# Mutating a minibinder against a head stabilization/decoration protein

The target was the head stabilization/decoration protein, represented by this sequence: MSYTDISNVYLYGNSEHKNYPVDVVDVVVTADTKIGDILNASGVLIAAADEANATFILIDERVTVDGGLAAGTHKLKVLARDCGVGESYIQVAAGADLAAAKTALEALGFKFESQLSA

The starting minibinder had this sequence: SKEVKELFKKVSPGFSSEENLRRFSQDLDLVADGVRNSKKPLTKKKIERLIIVLVFGFYGKKPSKKDVQLVYDYIMKELN

Folding the sequences together gives this model.
């Protein structure tokens, strides 16, 4: 569990007012689920051909704490709107087009920021 | 509940509003769910980190140790 994982993904937003960017939604958790996963509206990791349906970014540390959550559907925190996101720590499923998923999220008010690689 | 509302006022995670109170109440339930449903028993330190992240982490304010302890005590009371 680490604060740094969330802070690498969630860079900014107006969390105290109308622009609060976080929702709690049903997410389909697997052994590979991690912070930064781009999800469709059903809480499923974006796979190939699903990129236009990108809706959420997973930010709930319960998926990583001491063996995480059992596989299945859990109510987890996601970014859902109007926020700044570090582009180096987000992902889609293998074979999916990350840039297309980012484009879909930009229509929801996400802004992706470049971070210098270490 | 009235206890949750009083806790929200004490720890003041964000702007006082009905919407933020509902989010706070939901966030407490998420931490409690994490404690109940974790594959391994969570230590106090790990529960405190879940509180920091899930209850306070999206309001842009770092909570005091006292605020984290107040939330911890509430959650542990609800679990027992």
């Amino acid at each position: 569990m680490s604060y740094t994982d969330i802070s690498n993904v969630y860079l900014y937003g107006n969390s105290e007012h109308k622009n609060y960017p976080v929702d709690v939604v049903d997410v389909v958790v697997t052994a590979d689920t991690k912070i930064g996963d781009i999800l469709n509206a059903s809480g499923v990791l974006i796979a190939a051909a699903d990129e236009a349906n990108a809706t959420f970014i997973l930010i709930d540390e319960r998926v990583t704490v001491d063996g995480g959550l059992a596989a299945g559907t859990h109510k987890l925190k996601v970014l859902a709107r109007d926020c700044g996101v570090g582009e180096s720590y987000i992902q889609v499923a293998a074979g999916a087009d990350l840039a297309a998923a980012k484009t879909a999220l930009e229509a929801l008010g996400f802004k992706f920021e470049s971070q210098l690689s270490a | 509940s009235k206890e949750v509302k009083e806790l929200f006022k004490k720890v003041s995670p964000g702007f006082s509003s009905e919407e933020n109170l509902r989010r706070f109440s939901q966030d407490l339930d998420l931490v409690a769910d994490g404690v109940r449903n974790s594959k391994k028993p969570l230590t106090k330190k790990k529960i405190e980190r879940l509180i920091i992240v899930l209850v306070f982490g999206f309001y842009g304010k770092k909570p005091s140790k006292k605020d984290v302890q107040l939330v911890y005590d509430y959650i542990m009371k609800e679990l027992n």

All structures and binding outcomes described here were computed by a model, and none was measured.

## Polar positions on the binder's helices

The first candidate carried Q26E, in helix 2 of the binder, and was predicted to bind better than the starting design. Glutamate lay against target V24 just as glutamine had, adding a negative charge with little change in shape.

Elsewhere, binder R23 gained a hydrogen bond to the backbone of target V22, while binder N37 met target H74 and formed a backbone-to-backbone hydrogen bond with target A70. Binder V53 lost target I6, and binder F58 lost target S15 and Y20. The benefit may have come from this resettling more than from position 26 itself. The Q26E design became the baseline, the best design so far and the one on which new mutations were made.

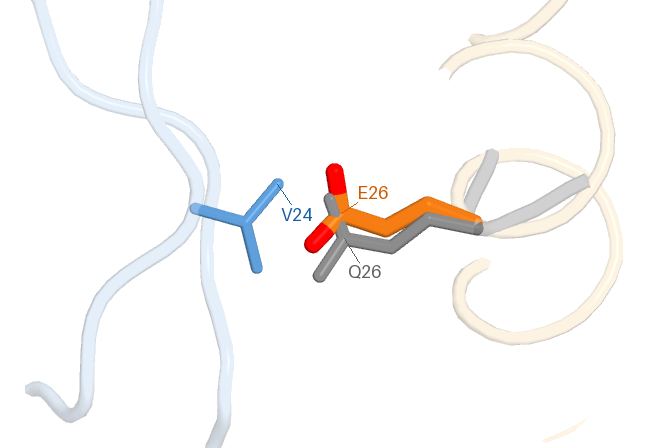
Q26E beside target V24, with the old side chain in gray, the new one in orange and target residues in blue. In every panel, a dashed line is a polar contact in that particular model; the text follows the consensus of the predictions, so the two can differ.

With R49W, in helix 3, computed binding went down sharply. The arginine had formed a hydrogen bond with target Y3 and a salt bridge with target E61, whereas the tryptophan candidate could not be placed reliably on the target. A rigid, uncharged ring cannot replace a salt bridge, which probably contributed to the drop.

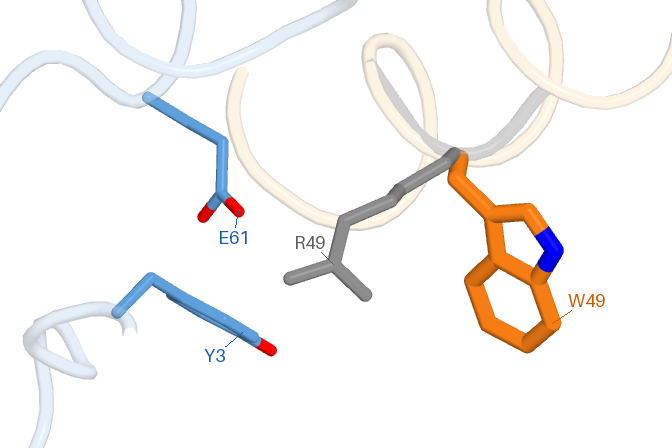
R49W laid onto the earlier design's pose, with target Y3 and E61.

R23Y, in helix 2, was predicted to bind far worse than the baseline. Arginine's hydrogen bond to the backbone of target V22 disappeared, and tyrosine only grazed target N19. A salt bridge appeared between binder D33 and target R62 but did not compensate. Reaching the target's backbone here may require a long, flexible hydrogen bond donor.

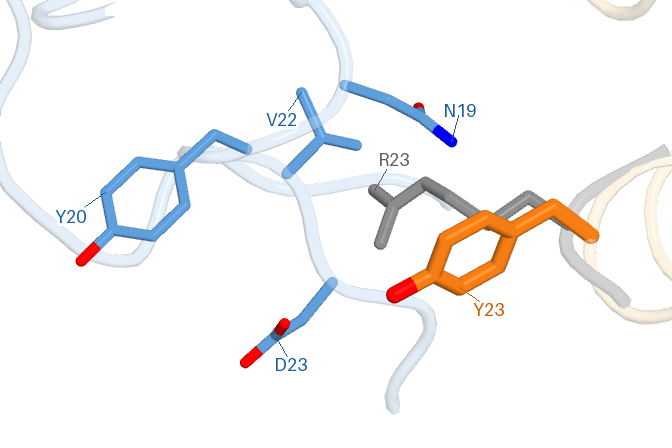
R23Y with target N19, Y20, V22 and D23.

The next candidate, N37G in helix 2, sent computed binding steeply down. Asparagine had rested against target H74 while its backbone bonded to that of target A70; with glycine, the model found no dependable arrangement. Glycine can still make backbone hydrogen bonds, but it has no side chain to offer H74, and its flexibility may have loosened the end of the helix.

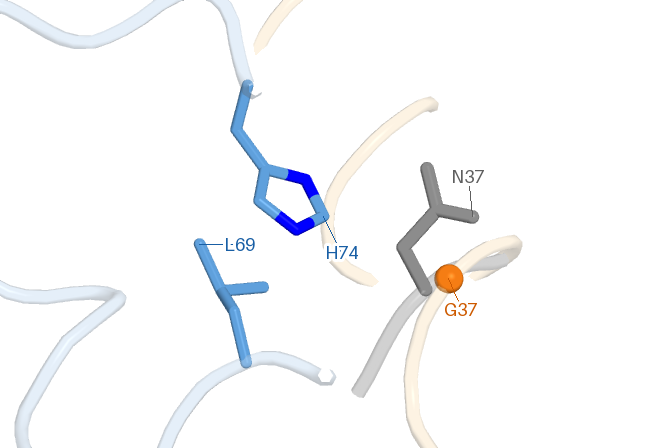
N37G superimposed on the earlier design's pose, near target L69 and H74.

## Helix 3 beside target E61

Computed binding went down when the binder received V53F. Valine had touched target E61, and phenylalanine kept that contact while also reaching target I6. The contacts alone did not explain the decline, a reminder that touching more of the target need not improve a design.

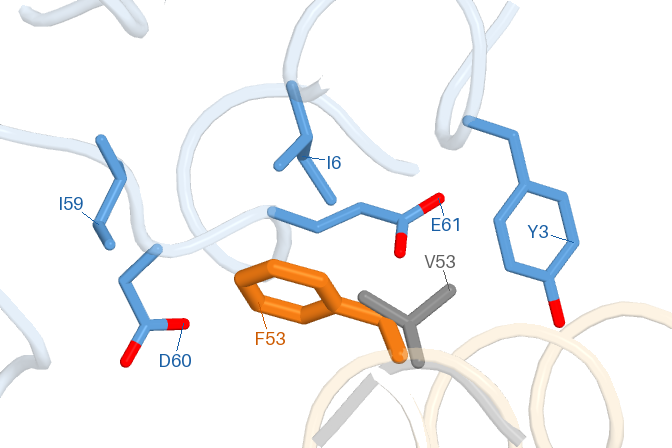
V53F among target Y3, I6, I59, D60 and E61.

At the same position, V53A was predicted to bind much worse than the baseline. No trustworthy pose emerged to show what became of the contact with target E61. Alanine may have been too short to fill the space that valine occupied. The baseline kept its valine and still carried only Q26E.

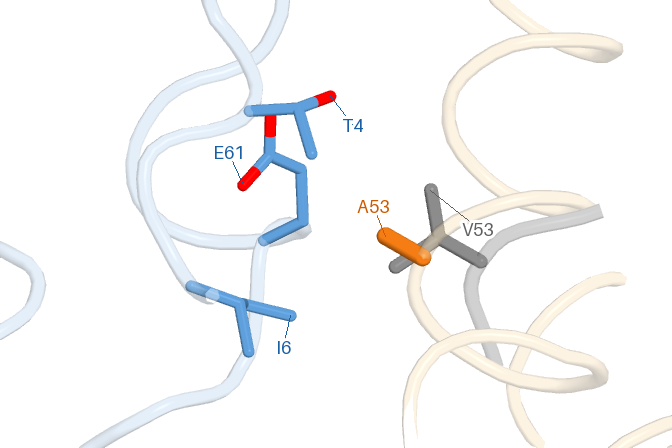
V53A with target T4, I6 and E61.

## The surface around target V24, R62 and K77

E26F, back in helix 2, brought a large fall in computed binding. Glutamate had lain against target V24, and the phenylalanine candidate's placement was uncertain. An aromatic ring might seem a natural partner for valine, but both glutamine and glutamate fared better. This suggested that the site suited a flexible side chain that could lean on V24 while leaving a polar tip in water.

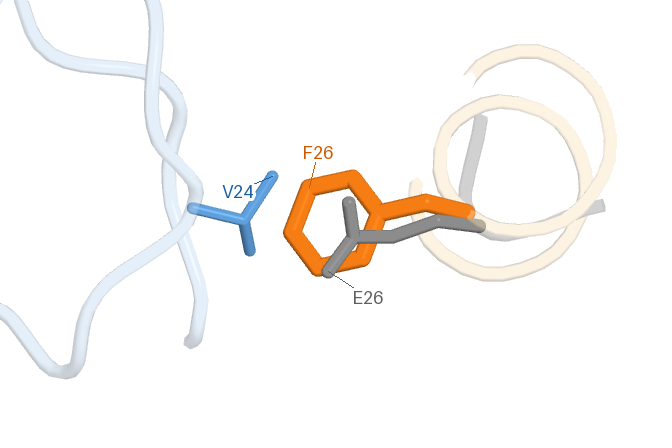
E26F laid onto the earlier design's pose, beside target V24.

The candidate with L30Q, also in helix 2, was predicted to bind far worse. Leucine had nestled among target V24, R62, K75 and K77, with its backbone hydrogen-bonded to R62. The glutamine version yielded no reliable complex. Although arginine and lysine end in charges, their long carbon stems can line a hydrophobic pocket, where a polar amide would probably be costly to bury.

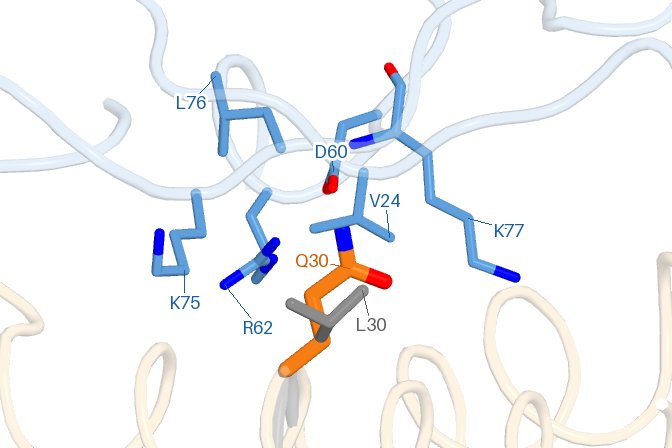
L30Q overlaid on the earlier design's pose, with target V24, R62, K75 and K77.

Under L30I, computed binding also went far down. The model could not settle on a pose to replace leucine's fit among target V24, R62, K75 and K77. Isoleucine matches leucine in size and is similarly hydrophobic, but it branches closer to the backbone. Together, the two mutations implied that this position depended on leucine's shape as well as its nonpolar character.

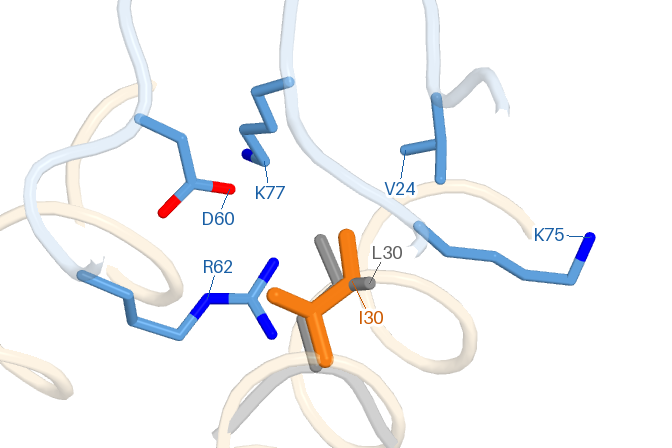
L30I set onto the earlier design's pose, among target V24, D60, R62, K75 and K77.

L54W, in helix 3, gave a candidate expected to bind much worse. Leucine had sat against target R62 and K77, with a hydrogen bond from its backbone to K77. Tryptophan left the binding geometry unresolved. Its double ring was plausibly too bulky for a site whose target residues also had to accommodate binder L30.

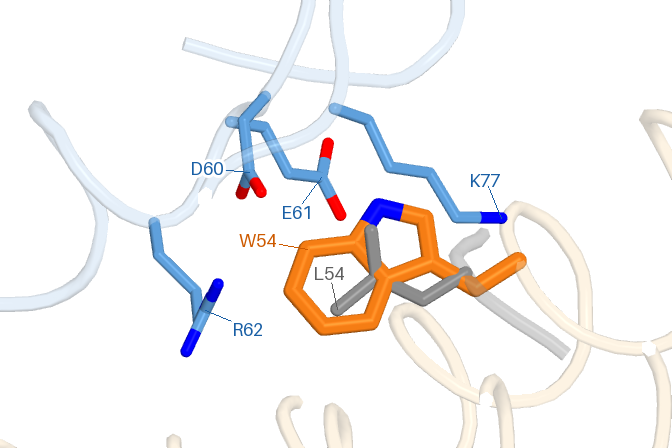
L54W with target D60, E61, R62 and K77.

Computed binding dropped a long way with D33Y, in helix 2. Aspartate had made only a glancing contact with target R62 in the baseline, yet the tyrosine candidate had no dependable placement. That faint contact hardly explained so large a loss. However, D33 had formed a salt bridge with R62 in the starting design, so its charge may have mattered more than a single pose showed.

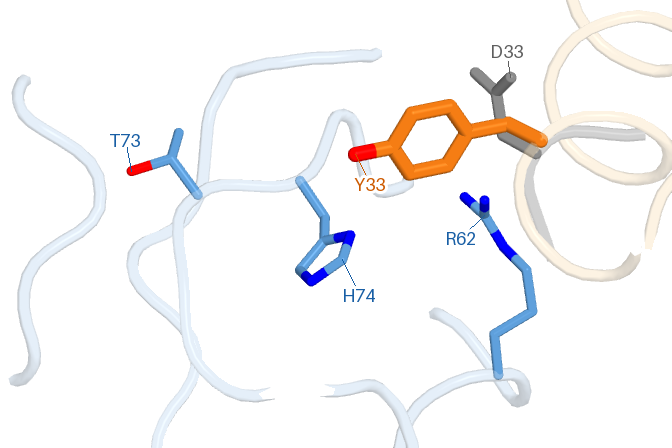
D33Y laid onto the earlier design's pose, near target R62, T73 and H74.

## The loop after helix 2

With S38I, computed binding went up. Serine had only skimmed target V65, D66, G68 and L69, whereas isoleucine settled against all of them and reached target R62 too. Binder D33 also gained a salt bridge with target R62 and a hydrogen bond to target H74, while binder K46 lost contact with target V65.

The larger, nonpolar side chain probably filled space that serine had left open beside the target loop's valine and leucine, and it may have steadied the neighboring polar contacts. S38I joined Q26E in the baseline.

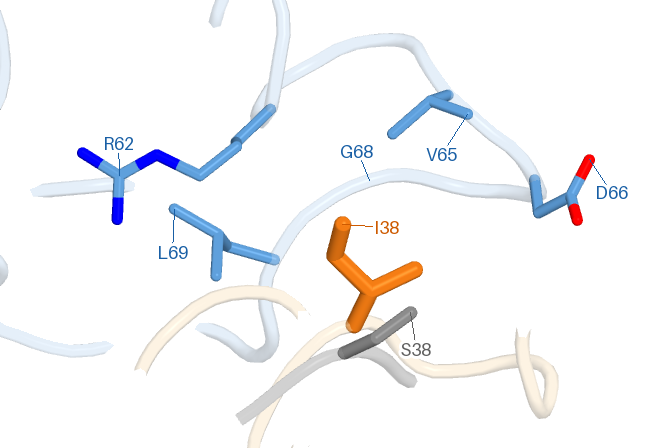
S38I with target R62, V65, D66, G68 and L69.

## Along helix 3

V53Y left computed binding about level with the new baseline. Valine had contacted target Y3 and E61 in this design. Tyrosine gave up Y3, lay against target I6, D60 and E61, and hydrogen-bonded to the backbone of target I59; binder F58 also gained contact with target N19.

The hydroxyl's bond may have offset a cost of fitting a ring here, which would explain why tyrosine was tolerated better than phenylalanine, although the two were tried on different baselines. V53Y was not carried forward.

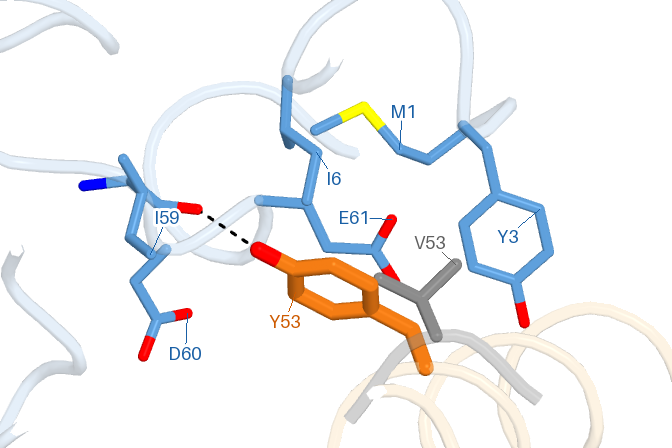
V53Y among target Y3, I6, I59, D60 and E61.

The L54V candidate was predicted to bind worse. Its backbone kept the hydrogen bond to target K77, but the shorter side chain lost leucine's close fit against target R62 and K77. Binder F58 again picked up target N19, without making up the difference. With valine apparently too short and tryptophan too large, position 54 seemed to need a side chain of leucine's size.

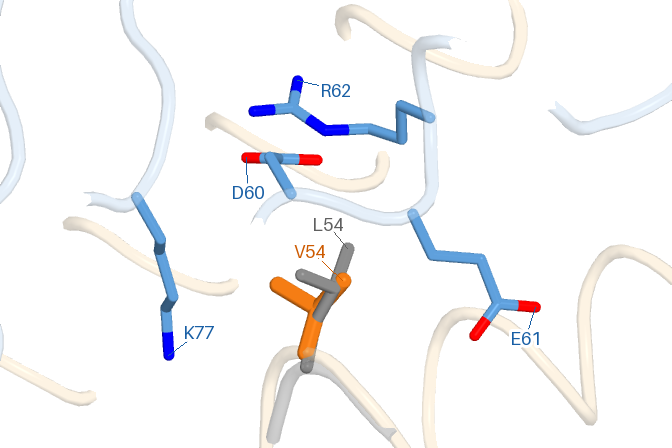
L54V beside target D60, E61, R62 and K77.

L50W took computed binding far below the baseline. Leucine had rested against target E61 and R62, and tryptophan retained only R62. The losses spread along the interface: binder D33 lost its hydrogen bond to target H74, binder N37 its backbone bond with target A70, and binder I38 its contact with target R62. The large ring probably displaced the end of helix 2 and the adjoining loop from their seat on the target.

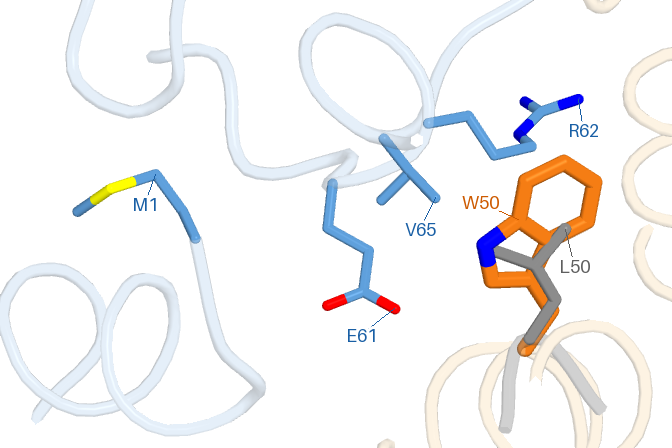
L50W with target M1, E61, R62 and V65.

After K46S, the binder was expected to bind worse. Lysine had lain along target D66 and formed a salt bridge with it. Serine offered D66 only a hydrogen bond, and binder L50 gained contact with target V65. A short, neutral side chain was apparently an incomplete substitute for lysine's reach and positive charge, and the baseline kept K46.

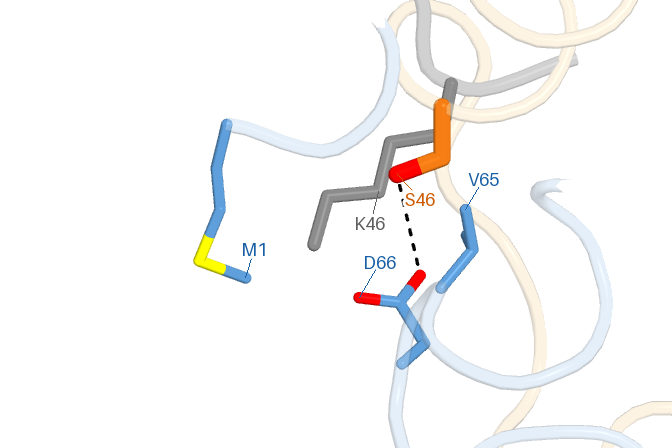
K46S near target M1, V65 and D66.

## The loop after helix 3

G60D was predicted to bind better than the baseline. Glycine had made no consistent contact with the target, and aspartate only brushed target E16 and K18. The clearer changes gathered around target N19, which gained hydrogen bonds from binder N20 and Y59 and a contact with binder F58.

Aspartate restricts a backbone more than glycine does, so it may have favored a loop shape that presented its neighbors to N19. Attraction to target K18 was also possible, though the nearby acidic E16 made a simple charge explanation doubtful. The mutation was kept.

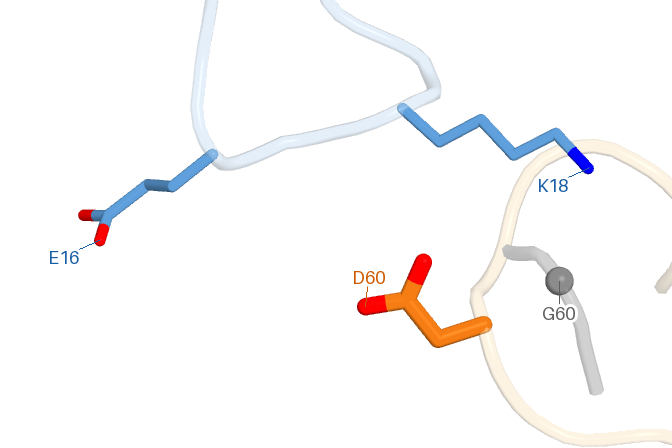
G60D with target E16 and K18.

## The interface as a whole

The best design overall carried Q26E/S38I/G60D and was predicted to bind far better than the starting design, with a confidently modelled interface.

Its sequence was: SKEVKELFKKVSPGFSSEENLRRFSEDLDLVADGVRNIKKPLTKKKIERLIIVLVFGFYDKKPSKKDVQLVYDYIMKELN

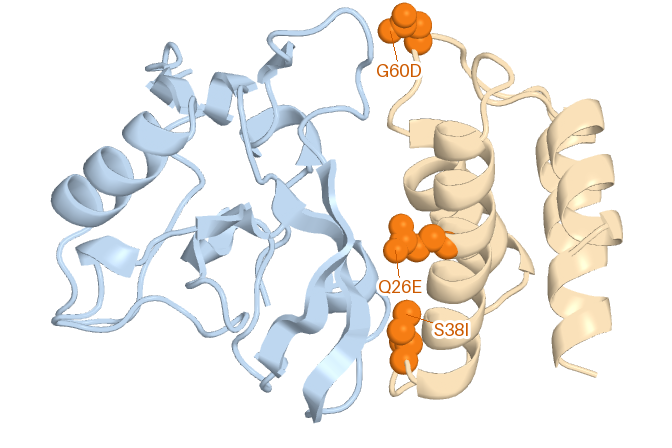
The whole final complex, with the target in pale blue, the binder in pale orange and the side chains of Q26E/S38I/G60D as orange spheres.

The predictions favored a closely fitted hydrophobic center, with binder L30, L50 and L54 gathered around target R62, and L30 and L54 also meeting target K77. Leucine outperformed every replacement tried at these positions. Next to this center, they favored nonpolar isoleucine at binder position 38, against the target loop from V65 to L69. Position 53, beside target E61, was served about equally by valine and tyrosine.

Around the center, the model preferred polar and charged side chains. Binder R49 and K46 supplied positive charges for target E61 and D66, while binder D33 and the untested D27 supplied negative charges for target R62 and K77. Glutamate suited binder position 26, arginine at 23 reached the target's backbone, and asparagine at 37 met target A70 and H74. Aspartate at binder position 60 was preferred to glycine, possibly for its effect on the loop.

The predictions argued against tryptophan at binder positions 49, 50 and 54, aromatic replacements at 23, 26 and 33, and phenylalanine at 53. They also disfavored shortening the side chains at 37, 46, 53 and 54, or changing either the polarity or the branching of L30.